# Nanobody design against a Pseudomonas NIPSNAP family protein

The site on this Pseudomonas NIPSNAP family protein posed a mixed chemical problem. Helices and strands presented hydrophobic side chains close to both acidic and basic ones, so a binder had to cover nonpolar surface while leaving nearby charges paired or exposed to water. Nothing was tested at the bench: all structures and binding effects described here were computational predictions.

Target sequence: MITCHVKYIVDPFQLPAFEAYSRQWIGLVTRMGGQHHGYFLPAEGANNIAYCLFSFPSLAAYEQYRRQAETDPECIAAVATATEQRFILSYERSFLKPLLG

Starting nanobody: QVQLVESGGGLVQVGGSLRLSCVVSGSFIGGSEYGWYRQAPGKRREMVADILSNGATNYAGSVKGRFTISRDNAKKTSYLQMNNVKPEDTGVYYCRLDQLLTYWGQGTQVTVSS

Modelled complex:
């Protein structure tokens, strides 16, 4: 089991757009075999940092998900919107060993 | 739209050098990572090198010490410097950009002759 952690730097004036994007990706990751643990949006403190966490059985399974997403019309459309509207300014992915409970 | 164009491939003699380039057109988001992969006829595409957004690099054992990956974010470009090439380095070389999605170039042929 491997967990992907993503730290996003988002445009604080476009949080509703990032939220809509996040809701799409919870479903998309799940449909492609991932276990999504959710997005964590700005609440107090910094207004431009968000996180998400999702897991796959292995890095190989994660890489297969990435390849499926390359040609998936919903993934392409979601990323095209994010790219056009520029509400994601940067991100950082880390792959972590989960220790849950 | 994000597109990747590789260049710099061609014929090179054993022991020679070649530099591949990958230029990204379209949106470039901070945190993006480049990779170079290669595929010989009848073989699976294999990783050659990657470079993370912080500049950290990884290499396949077969090319370590001979190949160097680099990036120029201002030009939205990644380079693969291939030194002391061997016949087994022959194949089509593909650039990968790992961004919100993963993007691939169309490839550039490298042929090592003796």
């Amino acid at each position: 089991m491997i967990t992907c952690h993503v730290k996003y730097i988002v445009d604080p004036f476009q949080l509703p757009a990032f939220e809509a994007y996040s809701r799409q990706w919870i479903g998309l990751v799940t449909r492609m075999g991932g276990q999504h643990h959710g997005y964590f949006l700005p609440a107090e403190g910094a207004n431009n940092i968000a996180y998400c966490l999702f897991s796959f059985p292995s890095l190989a399974a994660y890489e297969q998900y990435r390849r499926q997403a390359e040609t998936d019309p919903e993934c392409i459309a979601a990323v095209a919107t994010a790219t056009e509207q520029r509400f994601i300014l940067s991100y950082e992915r880390s792959f972590l060993k989960p220790l849950l409970g | 739209q994000v597109q990747l164009v590789e260049s710099g491939g061609g014929l090179v003699q054993v022991g020679g050098s070649l530099r591949l380039s990958c230029v990204v057109s379209g949106s470039f988001i901070g945190g993006s990572e480049y990779g170079w992969y290669r595929q010989a006829p009848g073989k699976r595409r294999e990783m050659v090198a990657d470079i993370l957004s912080n500049g950290a690099t990884n290499y396949a054992g077969s090319v370590k010490g001979r190949f160097t990956i680099s990036r120029d974010n201002a030009k939205k470009t990644s380079y693969l410097q291939m030194n002391n090439v061997k016949p087994e380095d022959t194949g089509v070389y593909y650039c990968r950009l790992d961004q919100l999605l993963t993007y691939w170039g169309q490839g550039t042929q490298v042929t090592v002759s003796s």

Numbering runs sequentially along each chain, with no antibody scheme applied. In the starting model, the nanobody's CDR1 lay against target strand residue Y91. In CDR3, R96 and D98 formed salt bridges, while L100 and L101 met a hydrophobic patch around target V79.

All mutations were in the nanobody. Each candidate was built from and compared with the reference, the best design up to that point, beginning with the starting nanobody.

## Candidate 1: G31L, R96H, L100I

G31L, R96H and L100I together were predicted to be strongly deleterious. In the reference, G31 of CDR1 grazed target Y91, R96 paired with target E63, and L100 rested on target V79 and I88. The mutations added bulk, removed a dependable positive charge and moved a branch point toward the backbone. No reliable bound pose emerged, and their effects could not be separated.

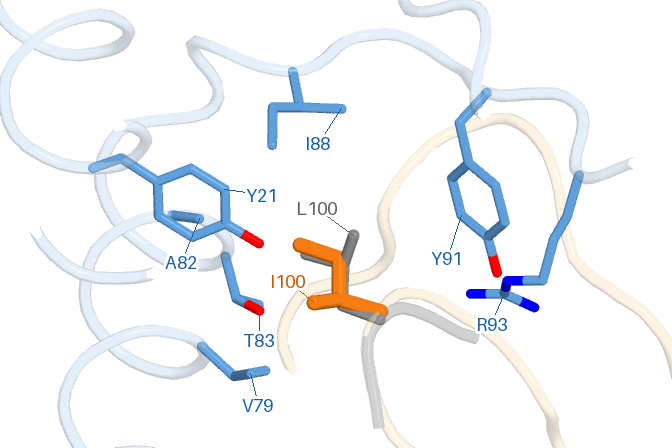
L100I near target V79, I88 and Y91, with the old side chain in gray, the new one in orange and target residues in blue. The close-ups each come from a single predicted structure, whose polar contacts are dashed; the text goes by what most predictions agree on, which may be fewer bonds.

## Candidate 2: I29R, G31W, Y103W

The combination of I29R, G31W and Y103W came out far behind in the prediction. I29 had offered a nonpolar surface to target Y91, while G31 and CDR3 residue Y103 had only brushed target Y91 and V79, respectively. The added charge or either large ring could have been responsible, but the complex was too uncertain to tell.

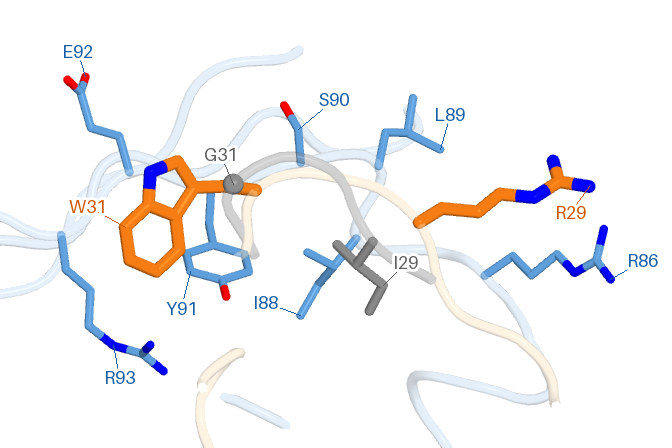
I29R and G31W, laid onto the reference pose, near target S90, Y91 and E92.

## Candidate 3: D98E

D98E was predicted to be neutral. The longer CDR3 acid kept the salt bridges to target R66 and R93 and the backbone hydrogen bond to target Y91, although nanobody T102 lost its hydrogen bond to R66. The flexible arginines apparently accommodated a carboxylate at either length. The reference was unchanged.

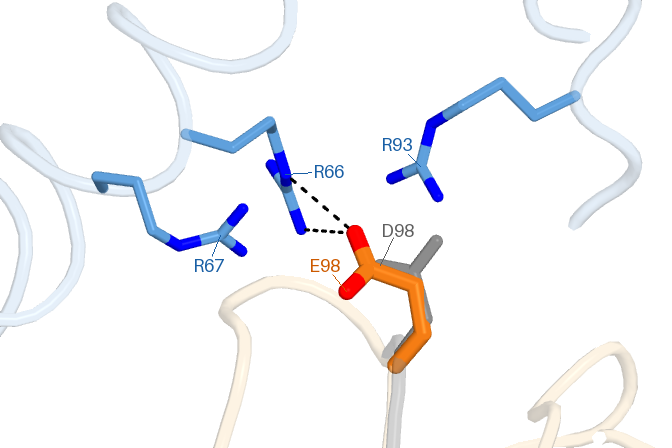
D98E with target R66, R67 and R93.

## Candidate 4: L101I

L101I came out level with the reference in the prediction and was not adopted. Leucine had packed against target helix residues A69, C75, I76 and V79, whereas isoleucine reached only I76 and V79. Nanobody G31 gained a backbone hydrogen bond to target Y91. An equally large hydrophobe seemed adequate despite covering less of the patch.

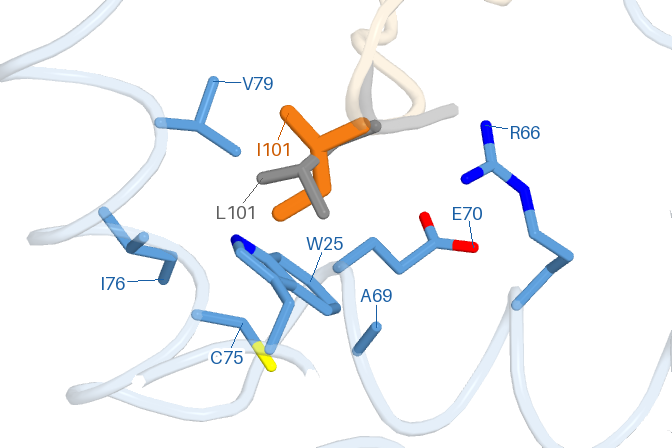
L101I among target A69, C75, I76 and V79.

## Candidate 5: G31L

On its own, G31L was predicted to be strongly deleterious. Glycine had made little contact with target Y91, yet leucine left the nanobody without a convincing placement. CDR1 may have needed glycine's small size or backbone freedom. This mutation would have been enough to account for candidate 1, leaving R96H and L100I unjudged.

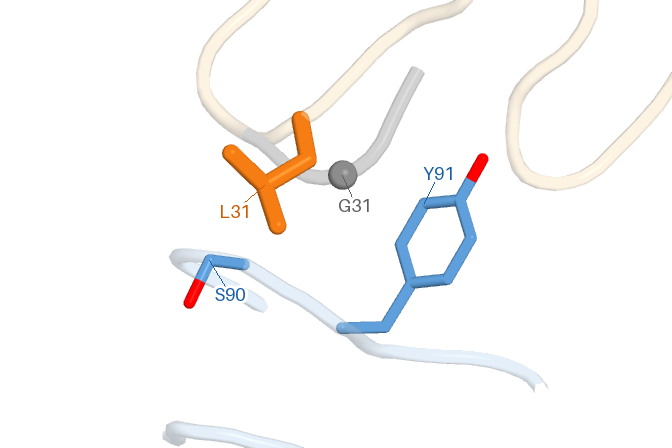
G31L beside target S90 and Y91.

## Candidate 6: R96K, D98L, Y103S

R96K, D98L and Y103S, all in CDR3, put this candidate far behind in the prediction. Lysine kept the charge that had paired with target E63, but leucine could not replace the salt bridges to target R66 and R93, and serine removed a ring near target V79. Losing the acid was a plausible cause, though it was not isolated and no dependable pose remained.

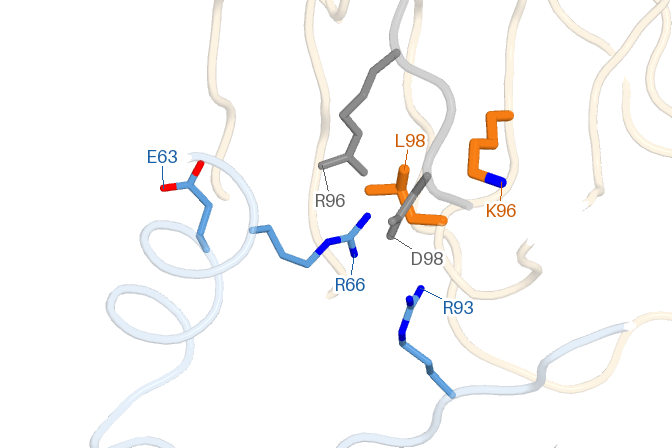
D98L and R96K near target E63, R66 and R93.

## Candidate 7: Q99M

The predicted effect of Q99M was neutral, and the reference stood. Backbone hydrogen bonds from this CDR3 position to target R66 and R93 persisted, joined by one to target Y91. Because these contacts ran through the main chain, another flexible, uncharged side chain could presumably stand in for glutamine.

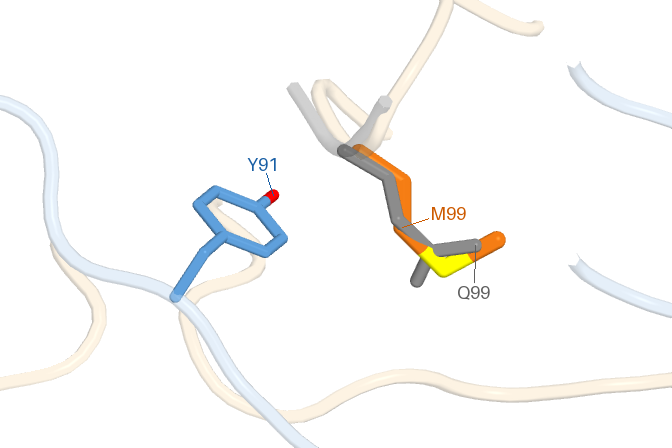
Q99M beside target Y91.

## Candidate 8: Y103N

Y103N was predicted to be highly deleterious. The tyrosine had scarcely touched target V79, so its contacts did not explain why asparagine gave no trustworthy complex. The ring may have supported CDR3 from within the nanobody. Candidates 2 and 6 had also changed this residue, so it may have contributed there too.

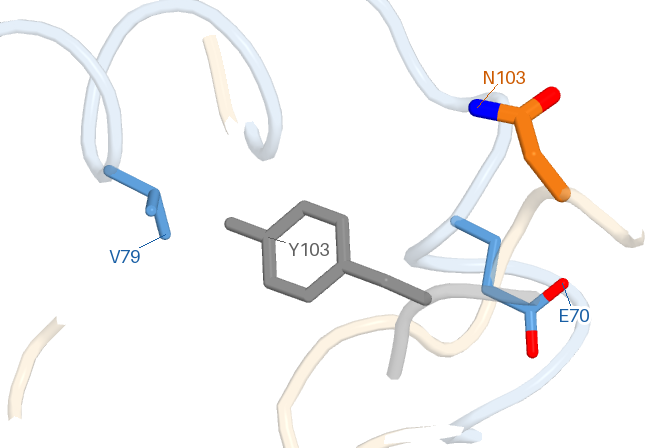
Y103N, overlaid on the reference pose, near target E70 and V79.

## Candidate 9: Q99I

With Q99I, the design came out far behind in the prediction. Glutamine's backbone had bonded to target R66 and R93, but no credible binding mode was found with isoleucine. Since methionine was tolerated, hydrophobicity alone was an unlikely cause. Branching next to the main chain may have disfavored the loop shape those bonds required.

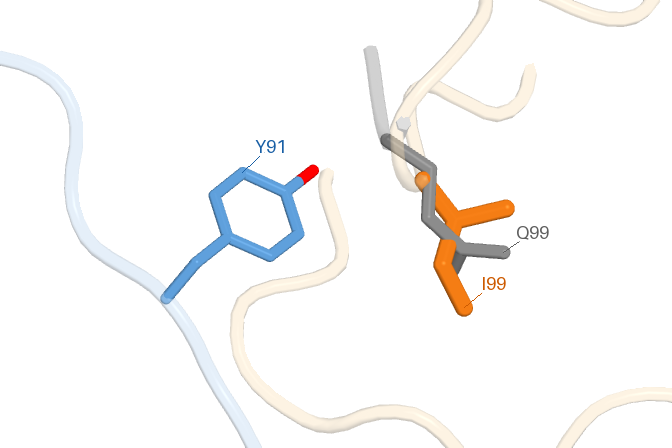
Q99I beside target Y91.

## Candidate 10: G30P, N54R, D98E

G30P, N54R and D98E together were predicted to be beneficial, and all were carried into a new reference. In CDR2, N54 had lacked a steady partner, whereas R54 formed a salt bridge with target strand residue E92. P30 preserved glycine's backbone-to-backbone hydrogen bond with target Y91 and may have stiffened CDR1.

E98 kept its links to target R66 and Y91, although this model lacked the R93 salt bridge and the bond from nanobody T102 to target R66. D98E alone had been neutral, which pointed toward the other mutations without singling out either.

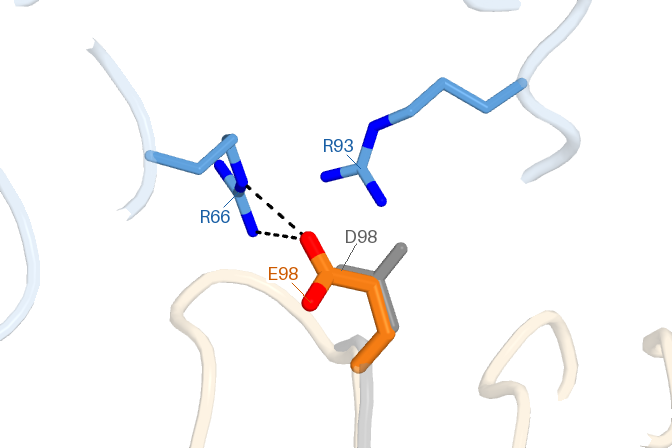
D98E with target R66 and R93.

## Candidate 11: Q99E

Q99E came out behind the new reference in the prediction. The backbone bonds to target R66 and R93 survived, while the one that glutamine made to target Y91 in this reference gave way to packing. Glutamate is shaped much like glutamine, so the likely cost was a charge that found no salt bridge, directly beside nanobody E98.

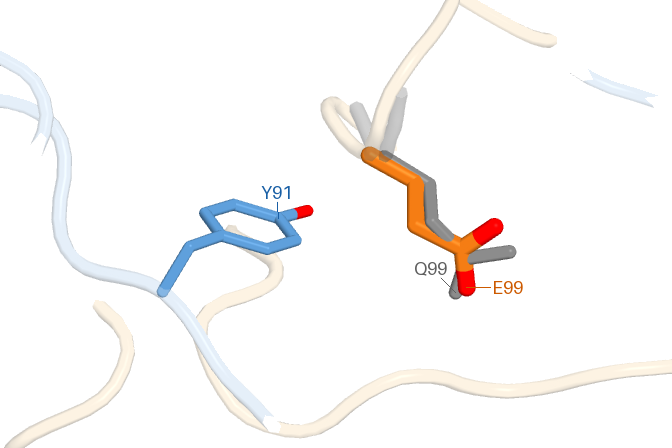
Q99E beside target Y91.

## Candidate 12: L101T

L101T was predicted to be severely deleterious. Threonine touched only target V79, giving up A69, C75 and I76, and nanobody E98 lost its backbone hydrogen bond to target Y91. Isoleucine had been tolerated with the same branching near the backbone, so threonine's shorter reach and polar hydroxyl were the likelier problems on this nonpolar patch.

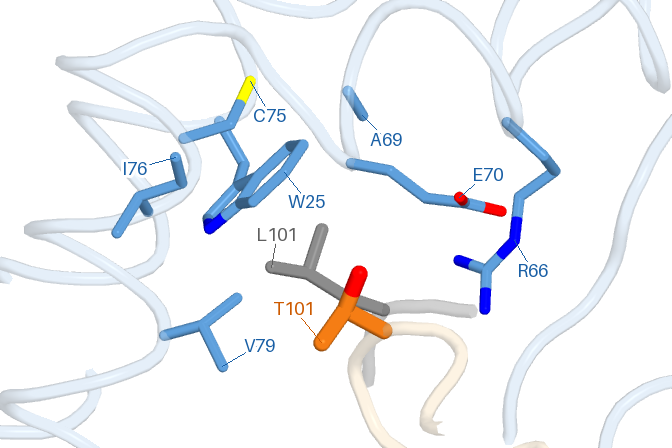
L101T among target A69, C75, I76 and V79.

## Candidate 13: L100K

The prediction placed L100K far behind. In the reference, leucine packed against target V79, I88 and Y91, with a backbone hydrogen bond to target R66. Lysine yielded no reliable pose, probably because burying its charge among those hydrophobic residues would have been costly.

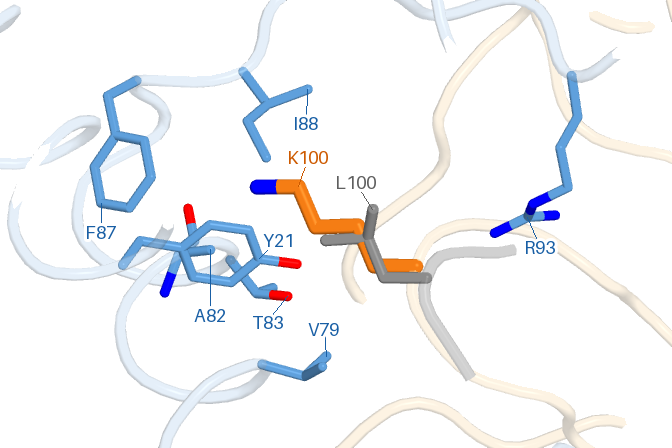
L100K, superimposed on the reference pose, near target V79, I88 and R93.

## Candidate 14: R54K, L101V, T102I

R54K, L101V and T102I were jointly predicted to be strongly deleterious. They altered the salt-bridge partner of target E92, shortened the hydrophobe on the target's helical patch, and set a nonpolar residue where threonine had rested against target E70. Valine's limited reach would fit the L101T result, but the pose was uncertain and no mutation could be blamed individually.

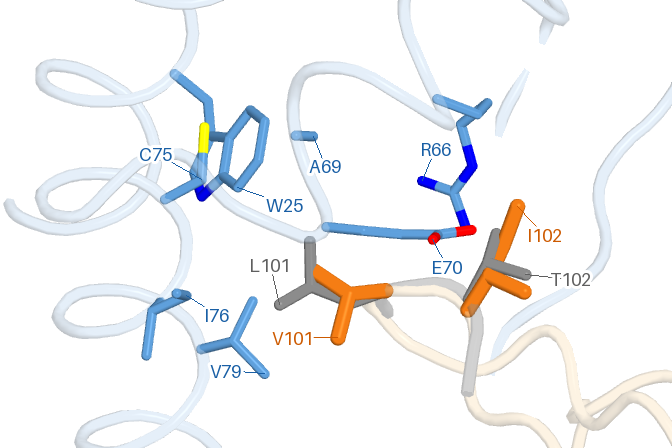
L101V and T102I near target A69, E70, I76 and V79.

## Candidate 15: S32N

S32N came out ahead in the prediction and became the reference. Serine in CDR1 had only skimmed target Y91, whereas the asparagine variant made a backbone hydrogen bond to it. Nanobody L100 meanwhile lost its packing against Y91. Asparagine may have favored a loop conformation better matched to the target strand.

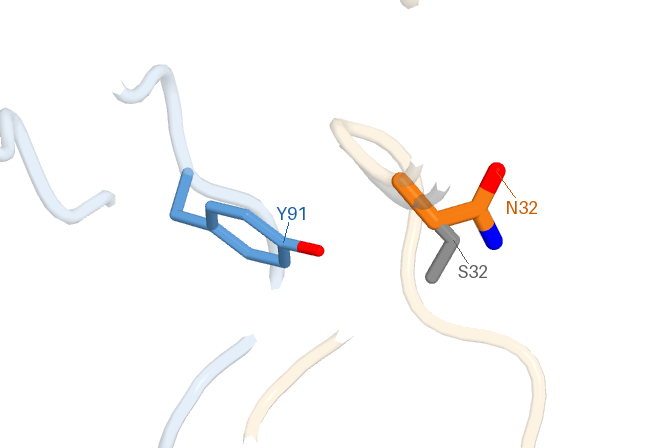
S32N beside target Y91.

## Candidate 16: L101G

L101G was predicted to be deleterious. Packing against target A69, C75, I76 and V79 dwindled to glancing contact with R66 and V79. Nanobody S27, N32 and Q99 also lost contacts with target T83, Y91 and R93, respectively, suggesting that leucine helped seat both loops. The penalty was milder than threonine's, albeit against a different reference, so size alone did not explain this position.

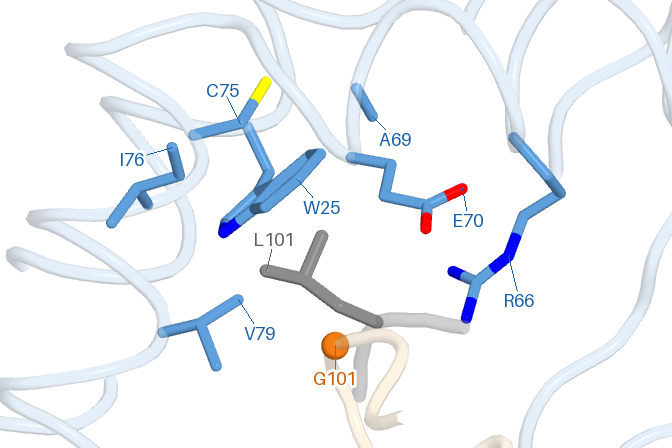
L101G with target R66, A69, I76 and V79.

## Candidate 17: R96G, E98D, L101I

Together, R96G, E98D and L101I came out far behind in the prediction, with no well-defined complex. In this reference, E98 bridged target R66 and R93, and L101 covered the helical patch. Aspartate and isoleucine had each been acceptable there in earlier backgrounds. Suspicion therefore fell on R96G, which removed a salt bridge to target E63 and could have loosened CDR3, though a combined effect remained possible.

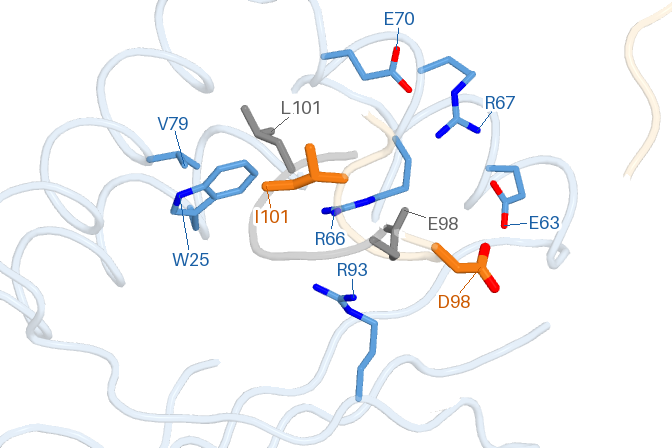
L101I and E98D, laid onto the reference pose, near target R66, V79 and R93.

## Candidate 18: T102Y

T102Y was predicted to be beneficial and was kept. In the reference, threonine had hydrogen-bonded to target R67 and packed against E70. Tyrosine instead bonded to target E63 and lay against E63, R66 and E70. Its ring plausibly covered the nonpolar stems of these charged helix residues while offering a polar tip.

Nanobody E98 gained packing against target R66 and Y91 and a further hydrogen bond to Y91. The design came out ahead even though nanobody S27 lost contact with target T83, and Q99 lost its backbone bonds to target R66 and R93.

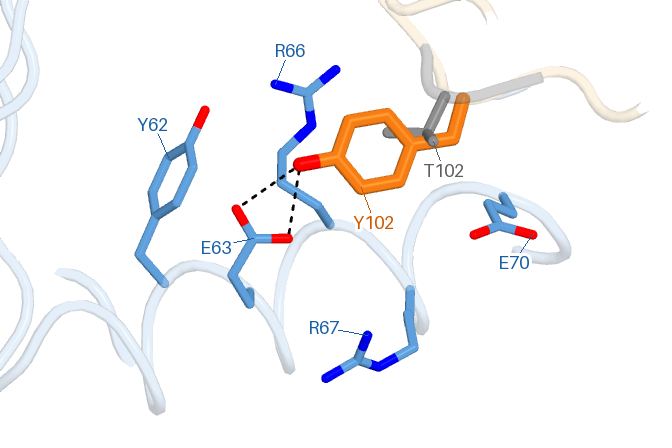
T102Y with target E63, R66, R67 and E70.

## Final design

Candidate 18 was the best design overall, carrying G30P, S32N, N54R, D98E and T102Y. It came out far ahead of the starting nanobody in the prediction, with a confidently modelled interface.

Final sequence: QVQLVESGGGLVQVGGSLRLSCVVSGSFIPGNEYGWYRQAPGKRREMVADILSRGATNYAGSVKGRFTISRDNAKKTSYLQMNNVKPEDTGVYYCRLEQLLYYWGQGTQVTVSS

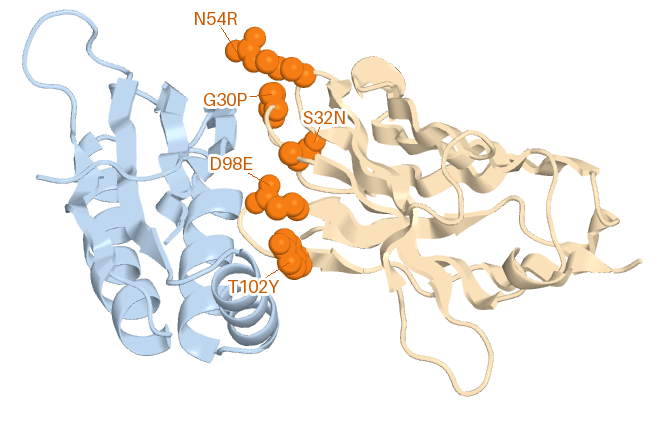
The whole final complex, with the target in pale blue, the nanobody in pale orange and side chains that differ from the start as orange spheres.

## What this target wants from a binder

The predictions favored a hydrophobic CDR3 core bordered by complementary polar groups. Nanobody L100 covered target V79, I88 and Y91, and L101 covered A69, C75, I76 and V79, with isoleucine an acceptable substitute at 101. An acid at nanobody position 98 paired with target R66 and R93. Tyrosine at 102 suited the helix bearing target E63, R66 and E70, and framework W104 hydrogen-bonded to E70.

Along the target strand, the favored design had nanobody I29 packed against Y91, the P30 backbone bonded to it, and R54 paired with E92, although P30 and R54 were only tested together. Asparagine was preferred over serine at 32, even though its hydrogen bond was not among the final contacts.

The predictions argued against lysine at nanobody position 100, small or polar residues at 101, and isoleucine or glutamate at 99, where flexible, uncharged side chains fared better. They also favored leaving G31 and Y103 in place, since these residues barely met the target yet replacing either was costly. Keeping R96 appeared prudent, though it was never mutated alone.